# Shaping an antibody against a HicB-like antitoxin

The target was a bacterial protein containing a HicB-like antitoxin domain, from a toxin-antitoxin system.

Target sequence: MKSYIFRVKIEPDEDTWHARVPELEDRGAATWGNSQEEALRNIQEVARMVIEEMLRDGEPIPEGVKVYNEPLVSVTV

Its site spanned an acidic turn (D13 to D15), strand residues including T31 and W32, and a helical face where V46 and M49 lay between E45 and E53.

Starting antibody Fv: VH: EVQLVESGGGLVQPGKSLKLSCEASGFTFNDYIMHWVRQAPGRGLESVAYISSKGSSIKYADAVKGRFTVSRDNAKNLLFLQMNILKSEDTAMYYCARLDPPTQYWGQGTMVTVSS VL: DIQMTQSPSSLPASLGDRVTINCQASQDIYVHLNWYQQKPGKAPKLLIYYARKSADGVPSRFSGSGSGRDSSFTISSLESEDIGSYYCQQSLTPYGTFGPGTKLEIK

The two are predicted to dock like this:
């Protein structure tokens, strides 16, 4: 089981929220949501799909994406 | 339960106007981008217009620019499509949709027929 | 604007056949593609999102693949209830452009 860790940029965009993963943006890791929370959920799913596609195609994972061979937990305080 | 109910369709002569409404319930309407999609009889789906949650961003299909106006009343949970200078090629089922990226939730549609 | 095409426009097939429908975009849309099924007199029903992710309650015989400009939708073994029209839609932008559709018929 591998974990992939990357930063997400979430910004207001008119009446919506734009989310992107800079290291994966050139592969389409950008999306939007009606709220900040929705945009965060959506970008996680898109980023997962992008990583899975890269692994399927044998592409190297970008340097800015941290890879761990163990499950990870994140906590926001 | 999320519901979108379109109304205001009907038979109209070319060059005339018609205003469609969509009543939303079961969600916080003013948090969502709304979309109008149409389908001519026996034809495919075509995006017509979208309007952002506060109305600050609007886009139209090229075929309807200058003739159609999308608007919303967030206090009343209503989405509108004002259709002016109607043409026979505007004949279609018109669907109201709520954008739930990456997908959308659809209403039942209202039929507009433009015929002499 | 992003233009979408589909092939074939009409697809006769027999029960149990493997059916494939293709969709092409005028520019790179990455994984941002939806597939819908529409039965006569009904609103479209979402089957696939993010090019290959199944919507809730969608049978496993339906699948999608591809990214970039070229994507495909497959029914692994056609059933009688699968009759209808199938549409791709780019979801890269909120405006969401549809393909022209594929009519799937038995025979």
């Amino acid at each position: 089981m591998k974990s992939y860790i990357f930063r997400v940029k979430i910004e207001p965009d008119e009446d919506t929220w734009h989310a992107r993963v800079p290291e994966l943006e050139d592969r389409g890791a950008a999306t939007w949501g009606n709220s900040q929370e929705e945009a965060l959920r959506n970008i996680q799913e898109v980023a997962r799909m992008v990583i899975e596609e890269m692994l399927r195609d044998g592409e190297p994972i970008p340097e800015g994406v941290k890879v761990y061979n163990e499950p990870l937990v994140s906590v926001t305080v | 339960e999320v519901q979108l109910v379109e109304s205001g369709g009907g038979l109209v002569q070319p060059g005339k106007s018609l205003k469609l409404s969509c009543e939303a319930s079961g969600f916080t309407f003013n948090d969502y981008i709304m979309h109008w999609v149409r389908q001519a009889p026996g034809r495919g789906l075509e995006s017509v217009a979208y309007i952002s949650s506060k109305g600050s961003s609007i886009k139209y299909a090229d075929a309807v620019k200058g003739r159609f106006t999308v608007s919303r009343d967030n206090a009343k949970n209503l989405l509108f499509l004002q259709m002016n200078i109607l043409k026979s090629e505007d004949t279609a089922m018109y669907y109201c949709a709520r954008l739930d990226p990456p997908t959308q939730y659809w209403g039942q549609g209202t039929m507009v027929t433009v015929s002499s | 604007d992003i233009q979408m095409t589909q092939s074939p426009s009409s697809l006769p097939a027999s029960l149990g056949d493997r059916v494939t429908i293709n969709c092409q975009a005028s520019q790179d849309i990455y994984v941002h593609l939806n597939w819908y099924q529409q039965k006569p007199g009904k609103a479209p029903k979402l089957l696939i999102y993010y090019a290959r992710k199944s919507a809730d309650g969608v049978p496993s015989r339906f699948s999608g693949s591809g990214s970039g400009r070229d994507s495909s939708f497959t029914i692994s073994s056609l059933e009688s209830e699968d009759i209808g029209s199938y549409y791709c839609q780019q979801s890269l932008t909120p405006y969401g452009t549809f393909g022209p559709g594929t009519k799937l018929e038995i025979k």

All structures and binding effects described here were computed, not measured. Numbering runs sequentially along each chain. Antibody residues are labelled heavy or light, and unlabelled residues are the target's. Each variant was made from, and compared with, the best design so far, called the parent.

## 1. Heavy K54S, heavy P102N, light V31I

Consider heavy K54S, heavy P102N and light V31I. They helped predicted binding, and the variant became the parent. Heavy S54 added a side-chain hydrogen bond to D15, heavy N102 bonded to N42 where proline had no steady contact, and light I31 reached M49. Heavy L99 lost its contacts, but the new ones apparently outweighed that.

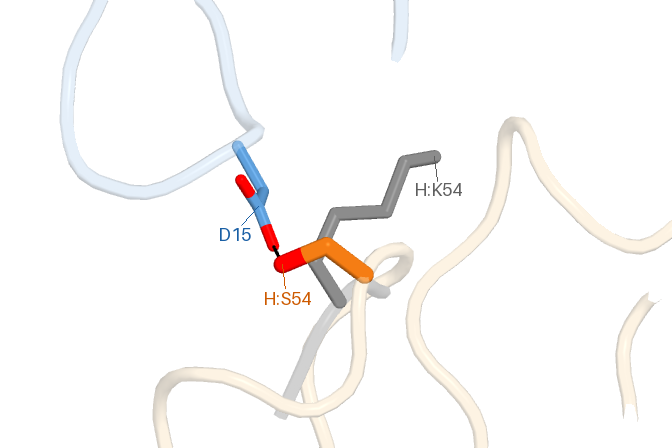
Heavy K54S beside D15, with the old side chain gray, the new one orange and target residues blue. These views use one predicted model apiece and draw its polar contacts as dashes; only those that persist from model to model count as bonds in the text.

## 2. Light Y49G, Y50S, T93E

Introduced into the parent, light Y49G, Y50S and T93E produced a loss in predicted binding. Light G49 gave up the hydrogen bond to E45, and light S50 touched only M49, where tyrosine had also covered E45 and V46. Light position 93 stayed peripheral, so stripping two rings from the helix was the likely cause.

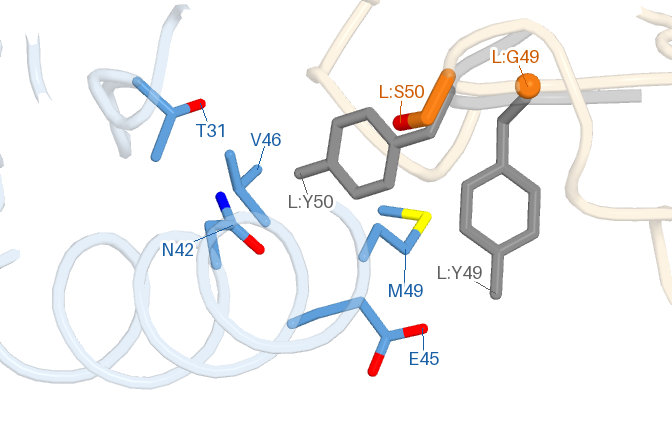
Light Y50S and Y49G with T31, N42, E45, V46 and M49.

## 3. Light H32N, T93D

For the light H32N and T93D variant, modelled binding grew stronger, making it the parent. Light N32 surrendered the histidine's backbone bonds to G28 and A30 and its packing on T31 and V46. However, light Y50 now bonded to T31 and light I31 met V46, so the smaller residue may have made room for its neighbours. Light D93 only grazed W32.

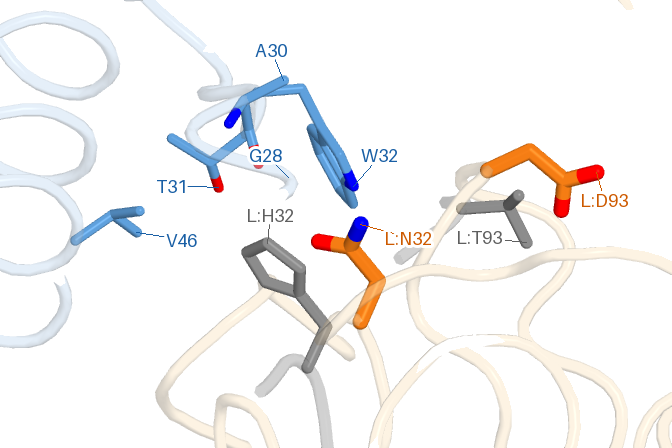
Light H32N and T93D with G28, A30, T31, W32 and V46.

## 4. Light P94K

With light P94K, predicted affinity stayed about level, and the parent was kept. The lysine still lay against W32 and added salt bridges to D13 and E14. Lost hydrogen bonds, from heavy S57 to E14 and light S91 to W32, may have offset these.

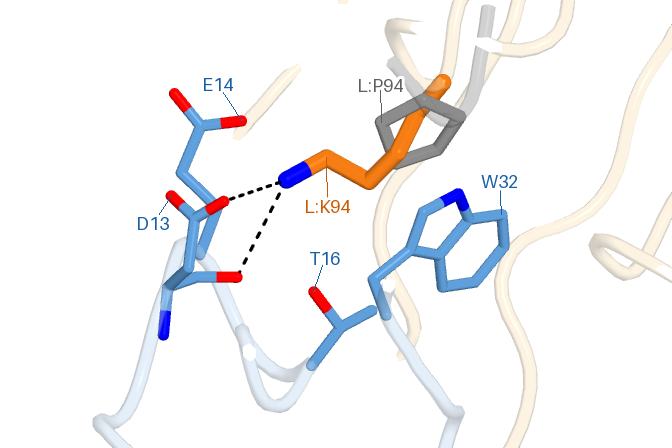
Light P94K with D13, E14, T16 and W32.

## 5. Heavy S56M, heavy S57N, light K53F

Next came heavy S56M, heavy S57N and light K53F. They hurt predicted binding. Heavy N57 bonded to D15 instead of E14, while heavy M56 remained marginal. Light F53 kept contact with M49 but left E45, a partner better suited to lysine.

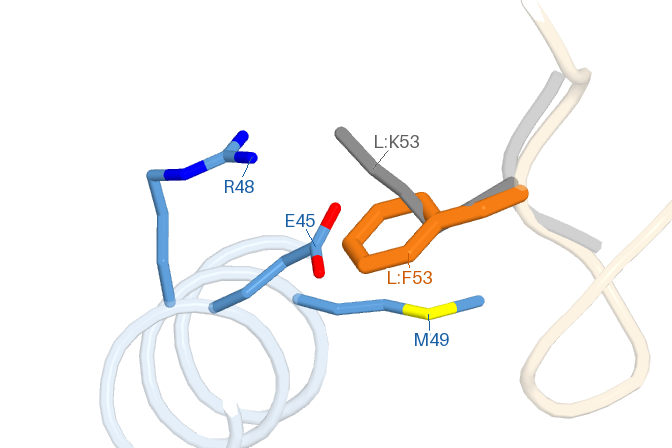
Light K53F with E45, R48 and M49.

## 6. Heavy I33A, heavy N102P, light R52K

In the parent, heavy I33A, heavy N102P and light R52K produced a drop in computed binding. Proline could not replace the hydrogen bonds from heavy N102 to N42 and E45. Heavy A33 left T16, and light K52 kept the E53 salt bridge but lost M49. Any of these could have contributed.

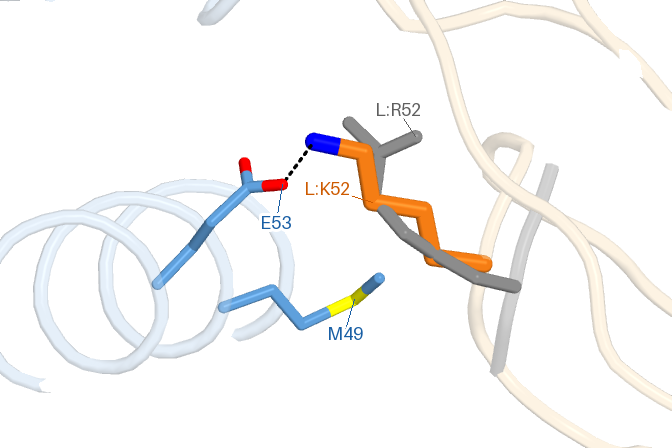
Light R52K with M49 and E53.

## 7. Heavy P101V

For heavy P101V, predicted binding strength held roughly steady, and proline was retained. Valine rested against W32 as proline had, suggesting that either small nonpolar side chain suited the indole ring.

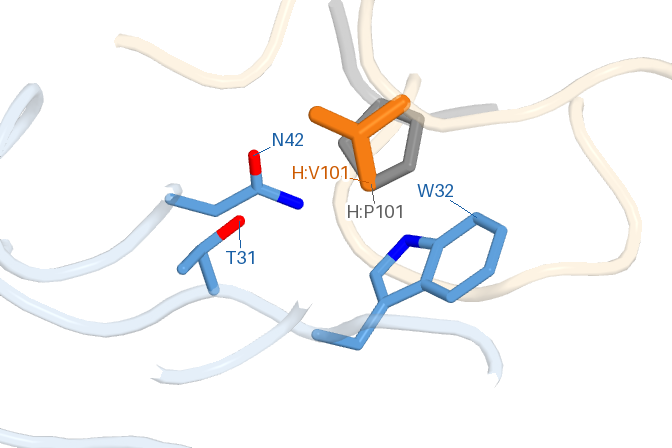
Heavy P101V with T31, W32 and N42.

## 8. Heavy S57I, P101D

With heavy S57I and P101D, expected affinity fell sharply. The complex could not be modelled reliably, so the new contacts were unknown. Isoleucine could not have kept the serine's hydrogen bond to E14, and aspartate plausibly put an unwelcome charge against W32.

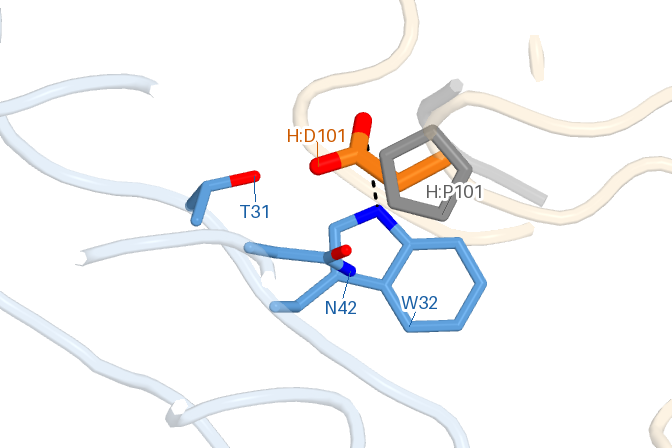
Heavy P101D with T31, W32 and N42.

## 9. Heavy S54A, light P94Y

Take heavy S54A with light P94Y. The pair weakened predicted binding. Light Y94 stayed on W32 and added hydrogen bonds to D13, T16 and H18, whereas heavy A54 lost the hydroxyl bond to D15. That bond may have mattered more, or the ring may have fitted less well than its contacts implied.

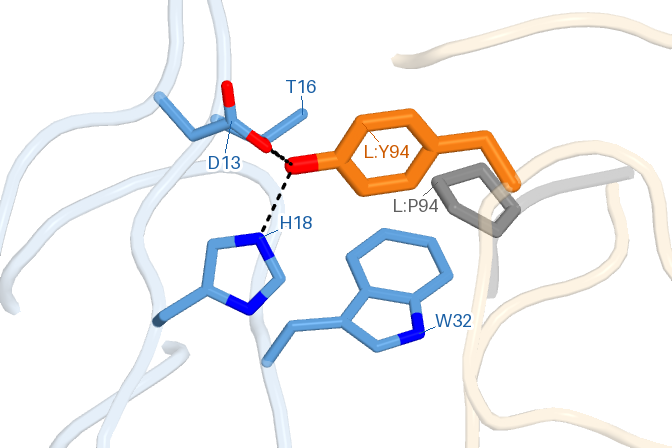
Light P94Y with D13, T16, H18 and W32.

## 10. Heavy I33Y

Introduced into the parent, heavy I33Y produced no net change in predicted binding and was not kept. Tyrosine preserved the T16 contact and the backbone bond to N34. Its extra reach to D15 brought no evident benefit.

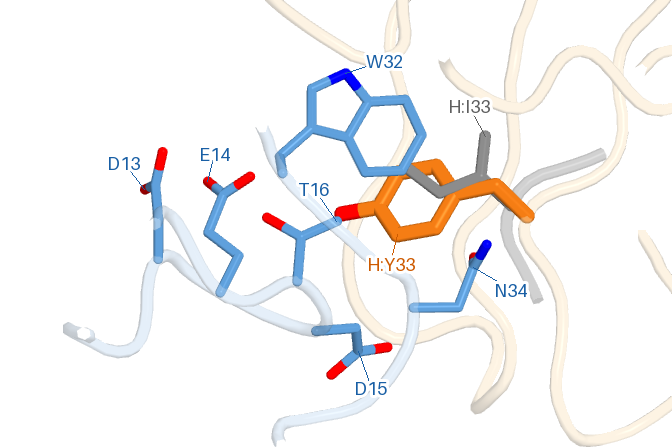
Heavy I33Y with D13 to T16, W32 and N34.

## 11. Heavy S52D, heavy N102H, light L92V

For the heavy S52D, heavy N102H and light L92V variant, modelled binding strength declined. Heavy D52 replaced a hydrogen bond to D15 with a like charge, probably repelling it, and heavy S54 lost its D15 bonds too. Heavy H102 held N42 but not E45. Light position 92 stayed marginal.

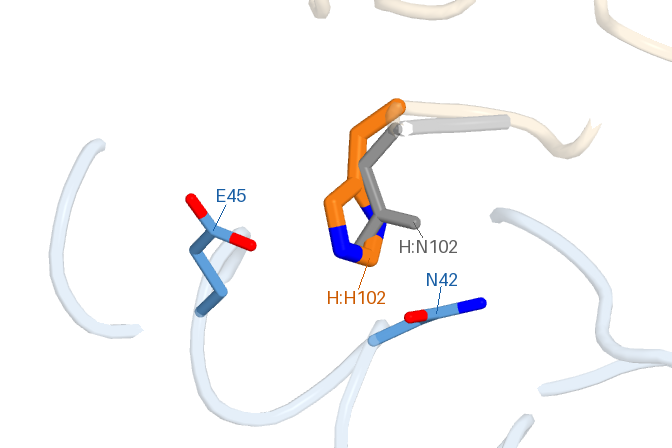
Heavy N102H with N42 and E45.

## 12. Light R52V

With light R52V, predicted affinity decreased. Arginine had lain along M49 and formed a salt bridge with E53, while valine merely brushed M49. This lone mutation suggested that the position needed reach, positive charge or both.

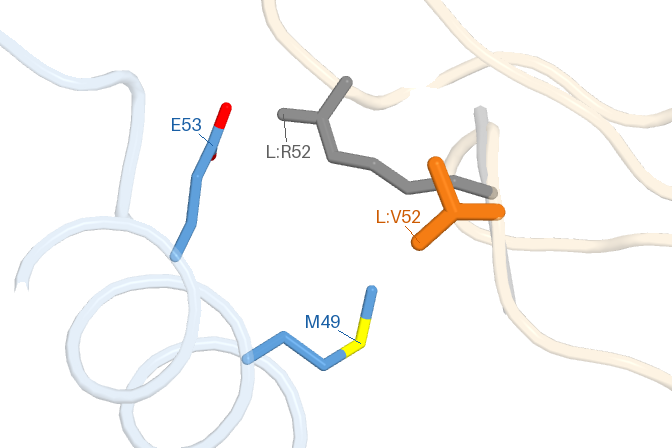
Light R52V with M49 and E53.

## 13. Light Y50L

Now consider light Y50L. It hurt predicted binding severely. Leucine still covered E45, V46 and M49 but lost both the hydrogen bond and the packing with T31, and light I31 slipped off V46. Hydrophobic bulk alone seemed insufficient where tyrosine had bridged helix and strand.

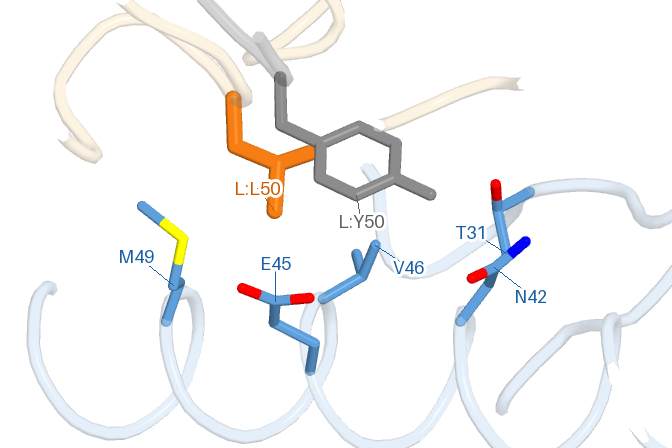
Light Y50L with T31, N42, E45, V46 and M49.

## 14. Heavy S56H, heavy N102K, light P94M

Added to the parent, heavy S56H, heavy N102K and light P94M produced a loss in computed binding. Heavy K102 kept a bond to N42 and formed a salt bridge with E45. However, light M94 left W32 for E14 and T16, and heavy H56 made no stable contact. Uncovering W32 was one possible cause.

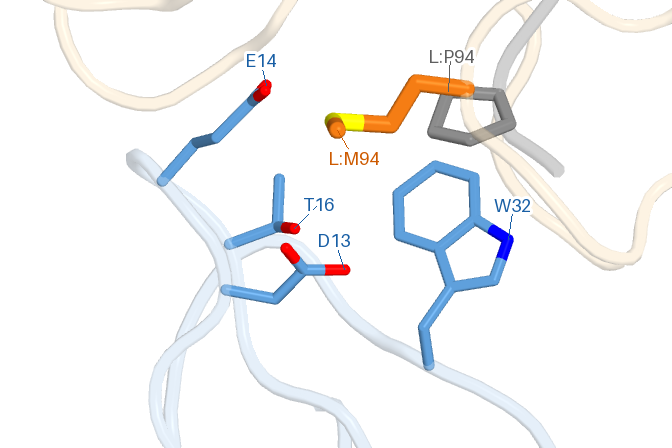
Light P94M with D13, E14, T16 and W32.

## 15. Light L92Y

For light L92Y, predicted binding strengthened, giving a new parent. Leucine had only skimmed W32, and tyrosine did little more with W32 and H18. The benefit may have been indirect, since light Y30 settled against E25 and A30 and light I31 gained a backbone bond to G28. Those contacts had also appeared in variant 6, so they were an incomplete explanation.

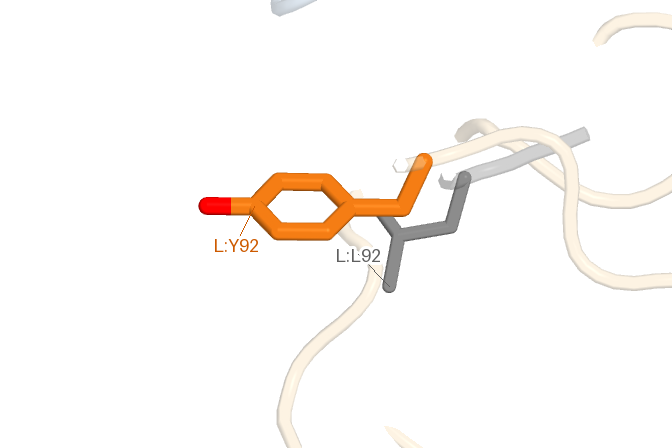
Light L92Y, with no target residue near enough to draw.

## 16. Heavy I33G, heavy Q104G, light P94K

With heavy I33G, heavy Q104G and light P94K, expected affinity increased, and this variant became the parent. Heavy G33 left T16 and W32 but kept its backbone bond to N34. Light K94 lay against T16 and W32, bonded to the D13 backbone and paired with E14. Heavy position 104 made no steady contact either way. As the lysine alone had been neutral in an earlier parent, glycine may have cleared space for it, though this was not isolated.

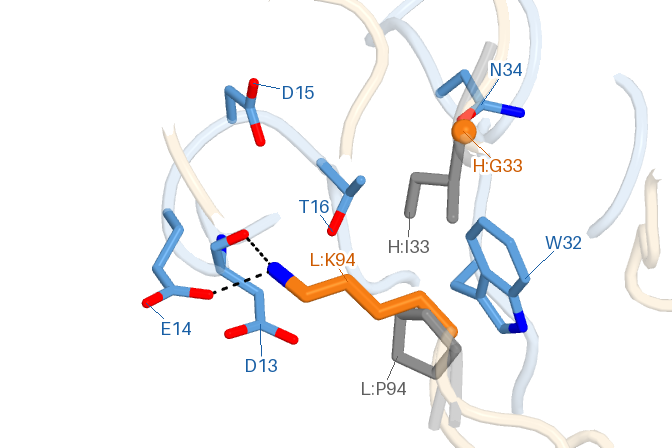
Light P94K and heavy I33G with D13 to T16, W32 and N34.

## 17. Light Y49M, D93N

Consider light Y49M with D93N. Together they hurt predicted binding. Methionine lacked the hydroxyl that had bonded to E45, a bond also lost in variant 2. Light N93 stayed peripheral, while light I31 lost its G28 backbone bond and its contact with M49.

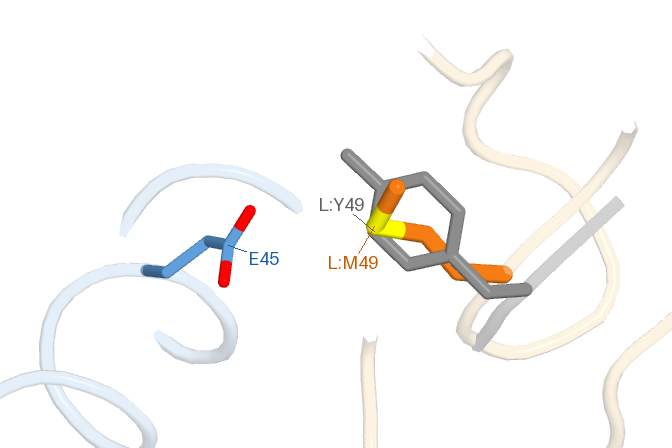
Light Y49M beside E45.

## What the predictions favored

Variant 16 was the best overall, with a confidently modelled interface and far better predicted binding than the start. It carried heavy I33G, K54S, P102N and Q104G, and light V31I, H32N, L92Y, T93D and P94K.

Final antibody: VH: EVQLVESGGGLVQPGKSLKLSCEASGFTFNDYGMHWVRQAPGRGLESVAYISSSGSSIKYADAVKGRFTVSRDNAKNLLFLQMNILKSEDTAMYYCARLDPNTGYWGQGTMVTVSS VL: DIQMTQSPSSLPASLGDRVTINCQASQDIYINLNWYQQKPGKAPKLLIYYARKSADGVPSRFSGSGSGRDSSFTISSLESEDIGSYYCQQSYDKYGTFGPGTKLEIK

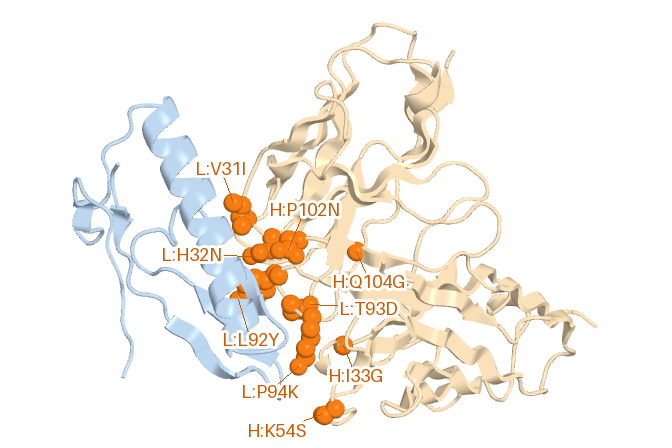
The final complex, with the target pale blue, the antibody pale orange and side chains differing from the start as orange spheres.

Single mutations gave the clearest evidence. The predictions favored tyrosine at light 50, linking T31 to the helix, arginine at light 52, spanning M49 and E53, and tyrosine at light 92. W32 accepted a small nonpolar partner, proline or valine, at heavy 101.

Combined mutations pointed, less certainly, to hydrogen-bond donors for the polar patches: serines at heavy 52, 54 and 57 for D15 and E14, asparagine at heavy 102 for N42 and E45, and tyrosine at light 49 for E45. They also favored isoleucine at light 31 against M49, the smaller asparagine at light 32, and lysine at light 94 alongside glycine at heavy 33.

The models argued against placing acids at heavy 52 or 101, near D15 and W32, and against removing the tyrosines or arginine that held the helix. Extra contacts alone did not reliably improve predicted binding.